Mutations in a minibinder designed against DdrA

Target, the bacterial single-stranded DNA-binding protein DdrA: MDLGRLQEPFSAEDIEWRVGVMNADRTSGTALPYVTNRAIQDRLDGVTGPQNWRNEFEKWNDKGVKCGISIRFDGEWVTKYDGADEPNIEPTKGGFSDAMKRAAVQWGIGRYLYSMPIVWVPLEQGRIAKETLDDLYKRYRAYVKKRFGSS

Starting binder, 93 residues: QKFEVVDLGGLFSSPVRRILRKFFEALRKGDKKSLEEFKKYFEEALEEADDDDVEIVLNLVRQYAELLKDEIKNAEEYEEFIKEMEEKFKDRL

The predicted pose of the binder on its target:
């Protein structure tokens, strides 16, 4: 088991894009990349084996949810957590809780996305247009090539 | 207010998201009091954060301050303060 593989970049198809901040008339906004939950689960399955990882959710306090991802290696379970101290901030696109994505970053999964330059893009009815998505995927591939040296 | 926060990024750790919330809250209020409260909070938060979070937070607030400069009050003061923090925490980047 090579846990260093958790930190490897994802293919562009494993990246979804969400609006972070938008202008008041909702015609432009920042586009933020996220690794899909499916891609995170596939990464964990492939690196650790499906029997050697699990996640768990628990209330941390009256206002928050704590998520942990546990990995078994060397006969021991190690858990890394990320908790929500504030009321949940759910994506407005109707996505589910991002608690697993947050805990995955503690294991290095998708951490490189934090350093990707943020771009301000046009929006159609508060949503990223298809043509803009094609450009975002180009930007993502270029970023990965620059940071990791692969095509 | 000329901007709306929709999603603070589900990838960011809880300390990073907490700092970003305080940043955007100060930007939305737009007054000098909120700016000064943010400056004090931000410096203390970076001193207690781990090195990876310091790097991430500084990168994010720098980018958002630049991207939102025409939409916020006191934009130059935020940019100058962020540069001061980048210099202060340089050895941790």
């Amino acid at each position: 088991m090579d846990l260093g593989r958790l930190q490897e970049p994802f293919s562009a198809e494993d990246i979804e894009w969400r609006v972070g901040v938008m202008n008041a008339d909702r015609t432009s906004g920042t586009a933020l990349p996220y690794v899909t939950n499916r891609a995170i689960q596939d990464r964990l399955d492939g690196v650790t084996g499906p029997q050697n990882w699990r996640n768990e959710f628990e209330k941390w306090n009256d206002k928050g949810v704590k998520c942990g991802i546990s990995i078994r290696f060397d006969g021991e379970w190690v858990t890394k957590y990320d908790g929500a101290d504030e009321p949940n901030i759910e994506p407005t696109k109707g996505g589910f809780s991002d608690a697993m994505k947050r805990a995955a970053v503690q294991w290095g999964i998708g951490r490189y996305l934090y350093s990707m330059p943020i771009v301000w893009v046009p929006l159609e009815q508060g949503r990223i247009a298809k043509e803009t998505l094609d450009d975002l995927y180009k930007r993502y591939r270029a970023y990965v090539k620059k940071r990791f040296g692969s095509s | 207010q000329k901007f709306e926060v929709v999603d603070l990024g589900g990838l960011f750790s809880s300390p990073v998201r907490r700092i970003l919330r305080k940043f955007f809250e100060a930007l939305r209020k737009g007054d000098k009091k909120s700016l000064e409260e943010f400056k004090k909070y931000f410096e203390e938060a970076l001193e207690e954060a781990d090195d990876d979070d310091v790097e991430i937070v500084l990168n994010l607030v720098r980018q958002y301050a630049e991207l939102l400069k025409d939409e916020i009050k006191n934009a130059e003061e935020y940019e100058e303060f962020i540069k001061e923090m980048e210099e202060k925490f340089k050895d941790r980047l």

The target site combined a strand running from Arg18 to Asn23, neighbouring strand residues including Thr30, Tyr34 and Trp120, and helical residues including Arg102 and Tyr114. The binder paired its N-terminal segment with that strand, laid the following loop across Tyr34 and Tyr114, and rested its third helix against Val21, Ile118 and Trp120. Every structure and binding outcome described here was computed, not measured.

1. The variant p.Leu11Gln altered a binder loop residue that lay against target Tyr34, Val105, Leu113 and Tyr114. It was a better predicted binder and became the running best. Gln11 kept a backbone hydrogen bond to Tyr114, touched Tyr34 and Lys101, and hydrogen-bonded to the target backbone at Val35. Its amide probably satisfied a polar group that leucine could not.

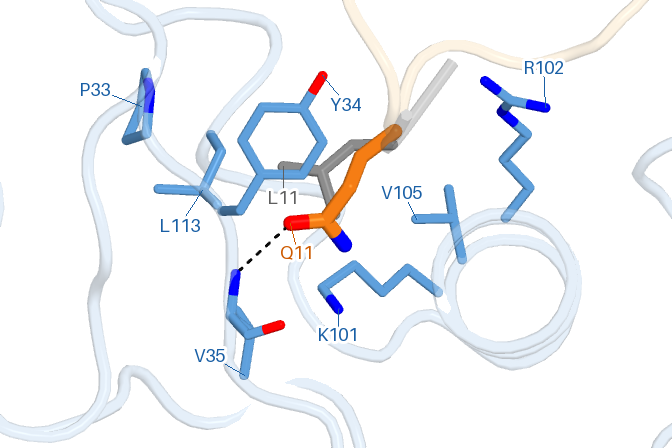
The p.Leu11Gln site near Tyr34, Val35 and Lys101, with the old side chain gray, the new one orange and target residues blue. Throughout, dashed lines are the polar contacts of just the one model drawn; the description keeps to bonds found in a majority of the models.

2. In p.Asp50Ser, the mutated loop residue had no steady contact with the target. The predicted effect was neutral, and the running best stayed. Ser50 also made no steady contact, so this position probably mattered little to recognition.

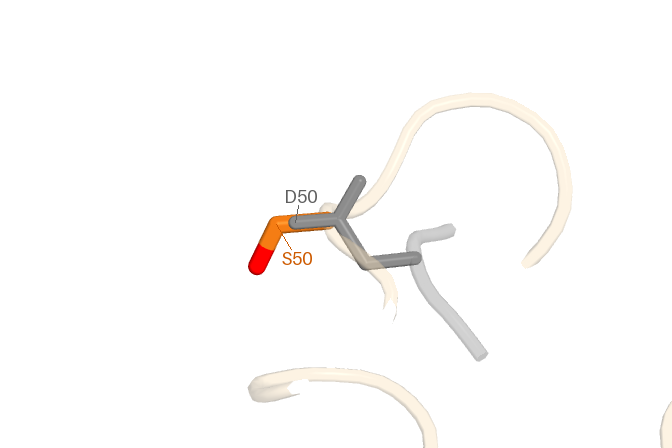
The p.Asp50Ser site, with no target residue near enough to draw.

3. The pair p.Gly10Pro + p.Leu67Ile changed a glycine whose backbone bonded to target Tyr34 and Arg102, and a third-helix leucine touching target Ile118 and Trp120. It was predicted to boost binding, and both mutations were carried forward. Pro10 nestled against Arg18, Leu32 and Tyr34 and kept the Arg102 bond, while Ile67 added contact with Thr30. Loop stiffening and closer packing were plausible reasons, but neither mutation was tested alone.

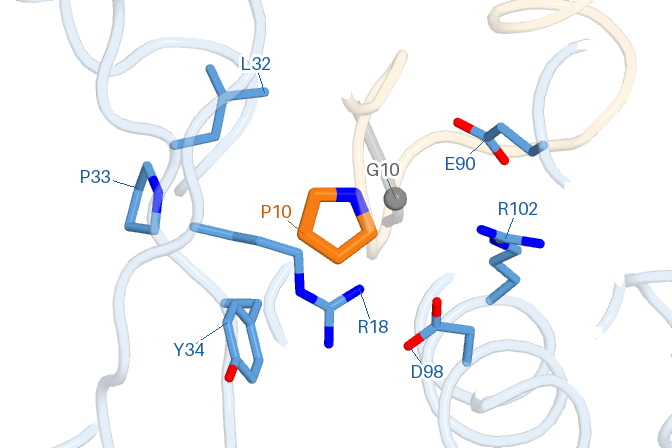
The p.Gly10Pro site with target Arg18, Leu32, Tyr34 and Arg102.

4. Before p.Glu4Pro + p.Tyr64Asp, binder Glu4 paired backbones with target Met22 and formed a salt bridge with Arg26, while binder Tyr64 touched Val21, Thr30 and Ile118 and hydrogen-bonded to Thr30. The variant was a far poorer predicted binder, and no reliable binding arrangement emerged. Proline lacks the backbone NH used in strand pairing, and aspartate would bring charge to a largely nonpolar patch. Either could have been responsible.

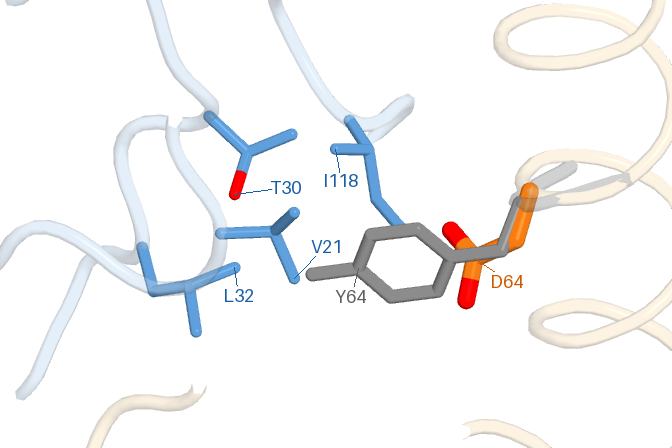
The p.Tyr64Asp site, laid onto the earlier design's pose, with target Val21, Thr30, Leu32 and Ile118.

5. The variant p.Leu8Ala + p.Gln63His replaced a loop leucine contacting target Glu90 and a helical glutamine that leaned on target Ile118 and hydrogen-bonded to its backbone. The predicted effect was strongly negative. Ala8 made no steady contact, His63 only grazed Pro117 and Ile118, and binder Gln11 lost its Val35 hydrogen bond. Weaker anchoring of both loop and helix may have contributed.

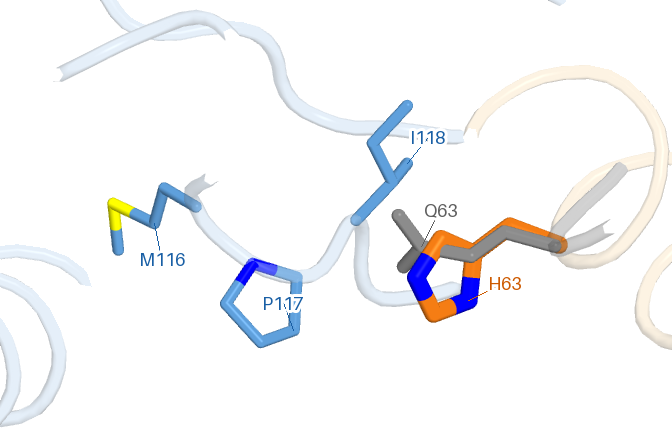
The p.Gln63His site with target Met116, Pro117 and Ile118.

6. Both residues changed in p.Phe12Asp + p.Ser13Trp met target Tyr114, Phe12 by packing and Ser13 through a backbone hydrogen bond. The pair was predicted to diminish binding greatly. Asp12 hydrogen-bonded to Tyr114, but Trp13 found no steady partner, and binder Pro10 and Gln11 lost some contacts. The added charge, the added bulk or both may have unsettled the loop.

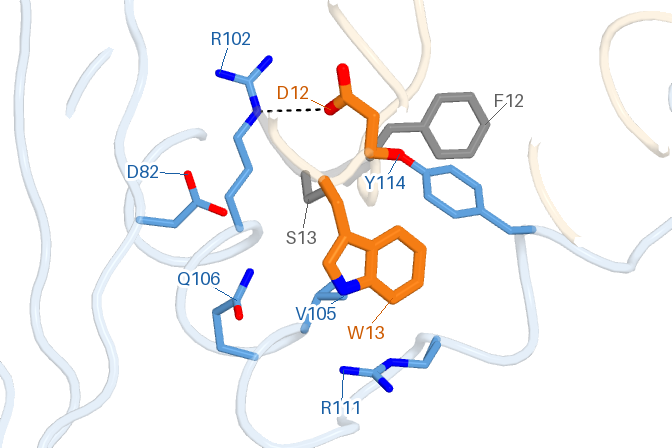
The p.Phe12Asp + p.Ser13Trp sites with target Asp82, Arg102, Arg111 and Tyr114.

7. With p.Glu4Val, the binder residue that paired with target Met22 and bridged to Arg26 changed alone. Predicted binding was essentially unchanged, and the mutation was not kept. Val4 lost the salt bridge but preserved the pairing, suggesting that the backbone mattered more here than the charge.

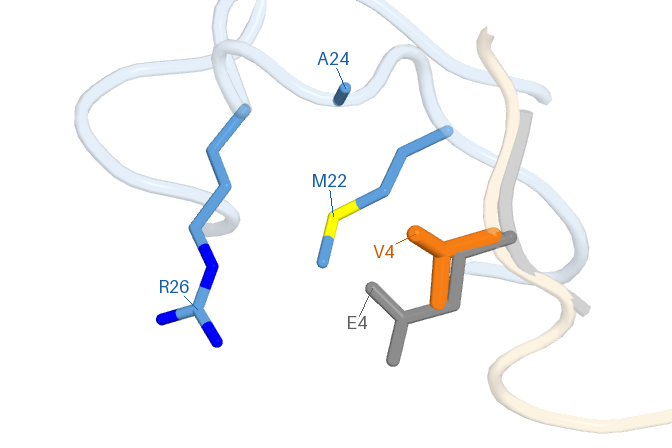
The p.Glu4Val site with target Met22, Ala24 and Arg26.

8. The mutation p.Gln11Glu put a carboxylate in place of the amide that lay among target Tyr34, Val35, Lys101 and Val105. The result was a much poorer predicted binder. Glu11 still registered hydrogen bonds to Val35 and Tyr114, but no longer touched Lys101, and binder Pro10 left Leu32. A partly buried charge was probably costly where neutral leucine and glutamine had been accommodated.

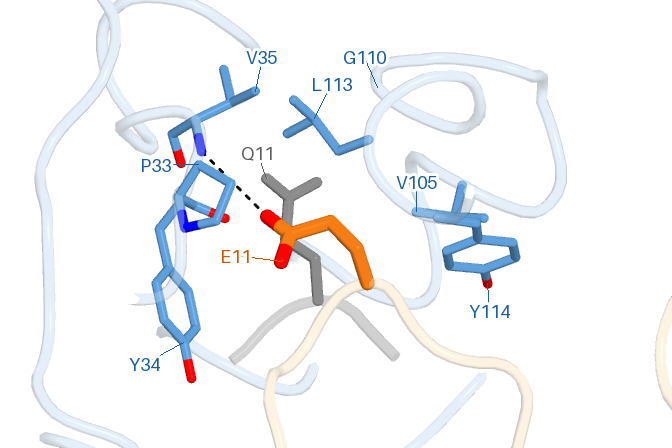
The p.Gln11Glu site with target Tyr34, Val35, Val105 and Tyr114.

9. In p.Pro10Phe, the outgoing proline had rested on target Arg18, Leu32 and Tyr34 and bonded through its backbone to Arg102. The predicted effect was negative. Phe10 retained only Tyr34, and binder Gln11 lost its packing against Val35 and Val105. The compact proline ring apparently fitted this spot better than a large aromatic group.

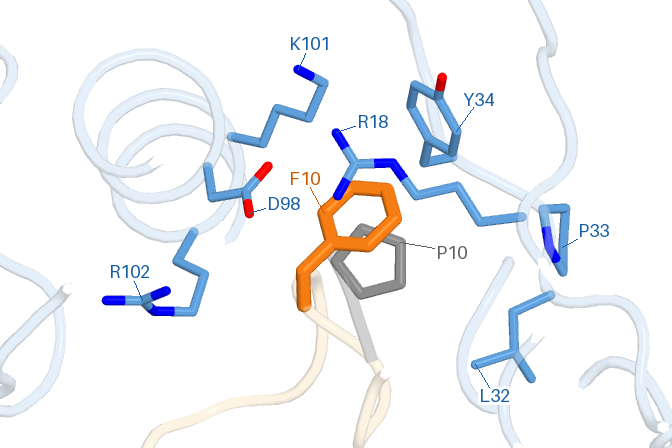
The p.Pro10Phe site with target Arg18, Leu32, Tyr34 and Arg102.

10. The variant p.Tyr64Arg + p.Ile67Leu changed binder residues that together covered target Val21, Thr30, Ile118 and Trp120. It was predicted to diminish binding. Arg64 merely brushed Leu32 and Ile118, while Leu67 touched Ile118 and made a backbone hydrogen bond to Trp120. Neither reached Thr30. Losing the tyrosine's packing and hydrogen bond was a likely cause, although the return to leucine may have contributed.

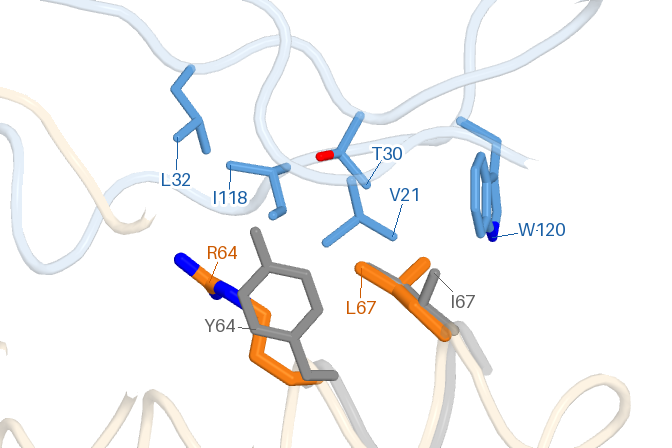
The p.Tyr64Arg + p.Ile67Leu sites with target Val21, Thr30, Ile118 and Trp120.

11. Before p.Phe3Leu + p.Asn59Met, binder Phe3 lay on target Val21, and binder Asn59 scarcely reached Tyr114 and Ser115. This variant was a poorer predicted binder. Leu3 still met Val21 and Met59 remained marginal, so the contacts did not explain the result.

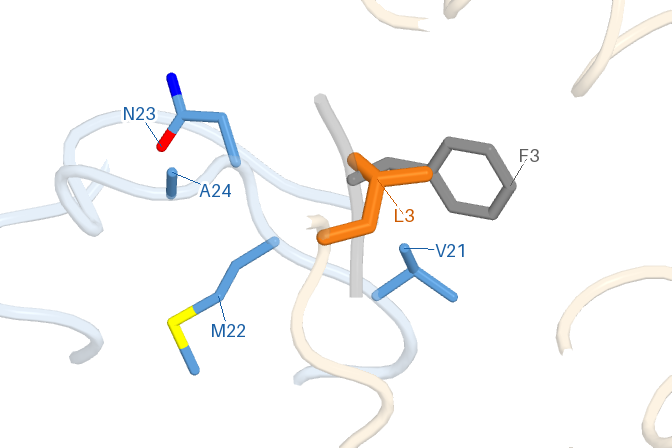
The p.Phe3Leu site with target Val21, Met22, Asn23 and Ala24.

12. The mutation p.Glu71Tyr replaced a third-helix glutamate that had no steady target contact. Its predicted effect was positive, and the variant became the running best. Tyr71 settled against target Asn23 and Trp120. Its broad ring probably extended the packing around Trp120, already supplied by binder Ile67 and Leu68, over surface that glutamate had left unused.

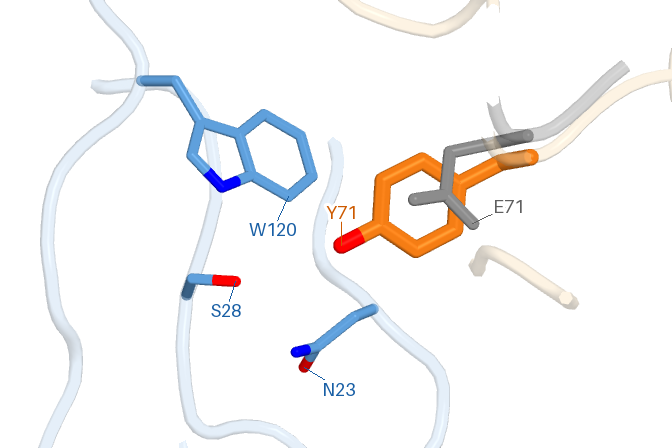
The p.Glu71Tyr site with target Asn23, Ser28 and Trp120.

13. In p.Arg17Glu, charge was reversed at a first-helix residue that lay against target Arg102, positive beside positive. The change was predicted to diminish binding. Glu17 did form a salt bridge with Arg102, but binder Pro10 lost its Arg102 bond and Arg18 contact, and Gln11 lost Tyr34. The new ion pair may have drawn Arg102 away from the loop, costing more than it supplied.

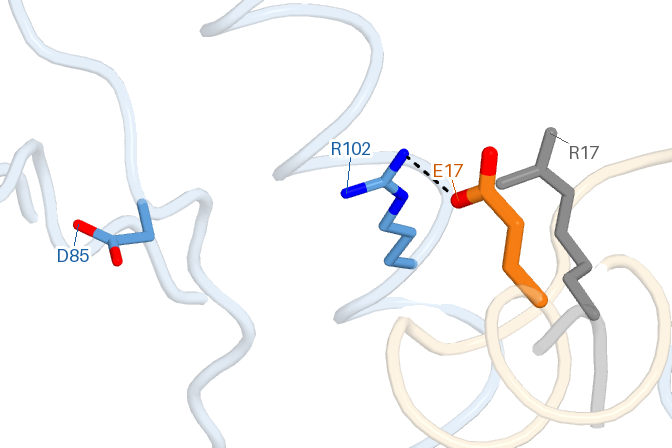
The p.Arg17Glu site with target Asp85 and Arg102.

14. The pair p.Phe12Asn + p.Arg21Tyr replaced the binder ring resting on target Tyr114 and an arginine that by then had no steady contact. It was neither a better nor a poorer predicted binder, and was not kept. Asn12 lightly touched Arg102 and Tyr114, and Tyr21 just reached Asn88. The ring at position 12 thus seemed dispensable, unless the other mutation compensated.

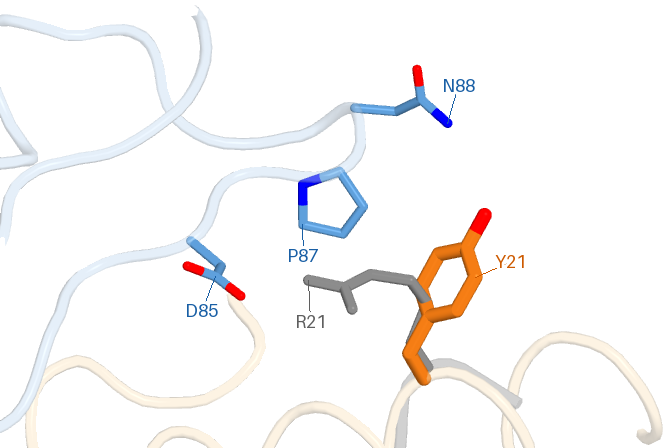
The p.Arg21Tyr site with target Asp85, Pro87 and Asn88.

15. With p.Ile67Arg, a long, charged side chain replaced one seated among target Thr30, Ile118 and Trp120. The predicted effect was negative. Arg67 kept only Trp120, and despite new contacts elsewhere, binder Tyr71 lost Trp120 and binder Phe3 lost Val21. A compact hydrophobic residue apparently suited this cluster better.

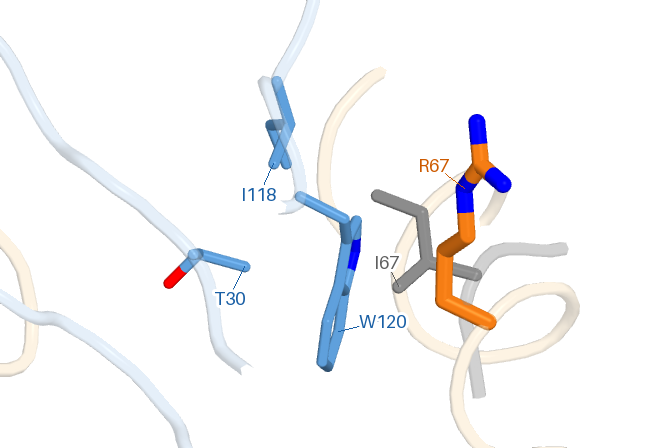
The p.Ile67Arg site with target Thr30, Ile118 and Trp120.

16. The mutation p.Leu8His changed a loop leucine that now only skimmed target Leu32. The variant was a poorer predicted binder. His8 made the same faint contact, leaving the loss unexplained by the interface.

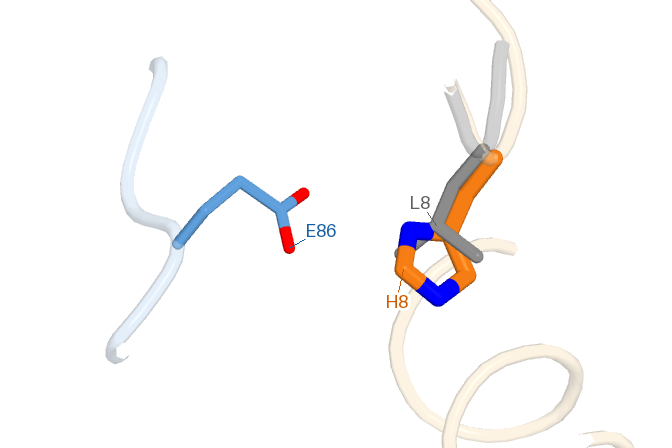
The p.Leu8His site with target Glu86.

The best design overall was variant 12, carrying p.Gly10Pro + p.Leu11Gln + p.Leu67Ile + p.Glu71Tyr. It was a far better predicted binder than the start, with a confidently modelled interface.

Final binder: QKFEVVDLGPQFSSPVRRILRKFFEALRKGDKKSLEEFKKYFEEALEEADDDDVEIVLNLVRQYAEILKDYIKNAEEYEEFIKEMEEKFKDRL

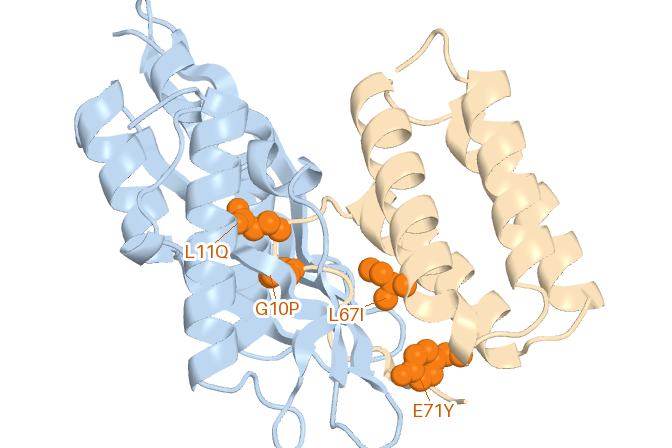
The final complex, with the target pale blue, the binder pale orange and side chains differing from the start as orange spheres.

The predictions favored a binder that engaged three parts of DdrA. Along the target strand, binder residues 2, 4, 6 and 7 supplied backbone pairing with Ala24, Met22 and Gly20. Position 4 accepted either glutamate or valine, whereas proline appeared only in a strongly disfavored pair.

Around target Tyr34, Val35 and Arg102, the favored loop had a compact proline at 10 and a neutral glutamine able to hydrogen-bond to the target backbone at 11. Phenylalanine at 10 and glutamate at 11 were disfavored, as was aspartate at 12 combined with tryptophan at 13. Leucine was preferred to histidine at 8, and arginine to glutamate at 17, despite the salt bridge glutamate offered.

Over target Val21, Thr30, Ile118 and Trp120, the predictions favored a helix with aromatic and hydrophobic side chains: tyrosine at 64 and 71 and isoleucine at 67, alongside Leu68 and a backbone-binding Gln63. Every variant that placed a charge at 64 or 67 was a poorer predicted binder, although only position 67 was tested alone.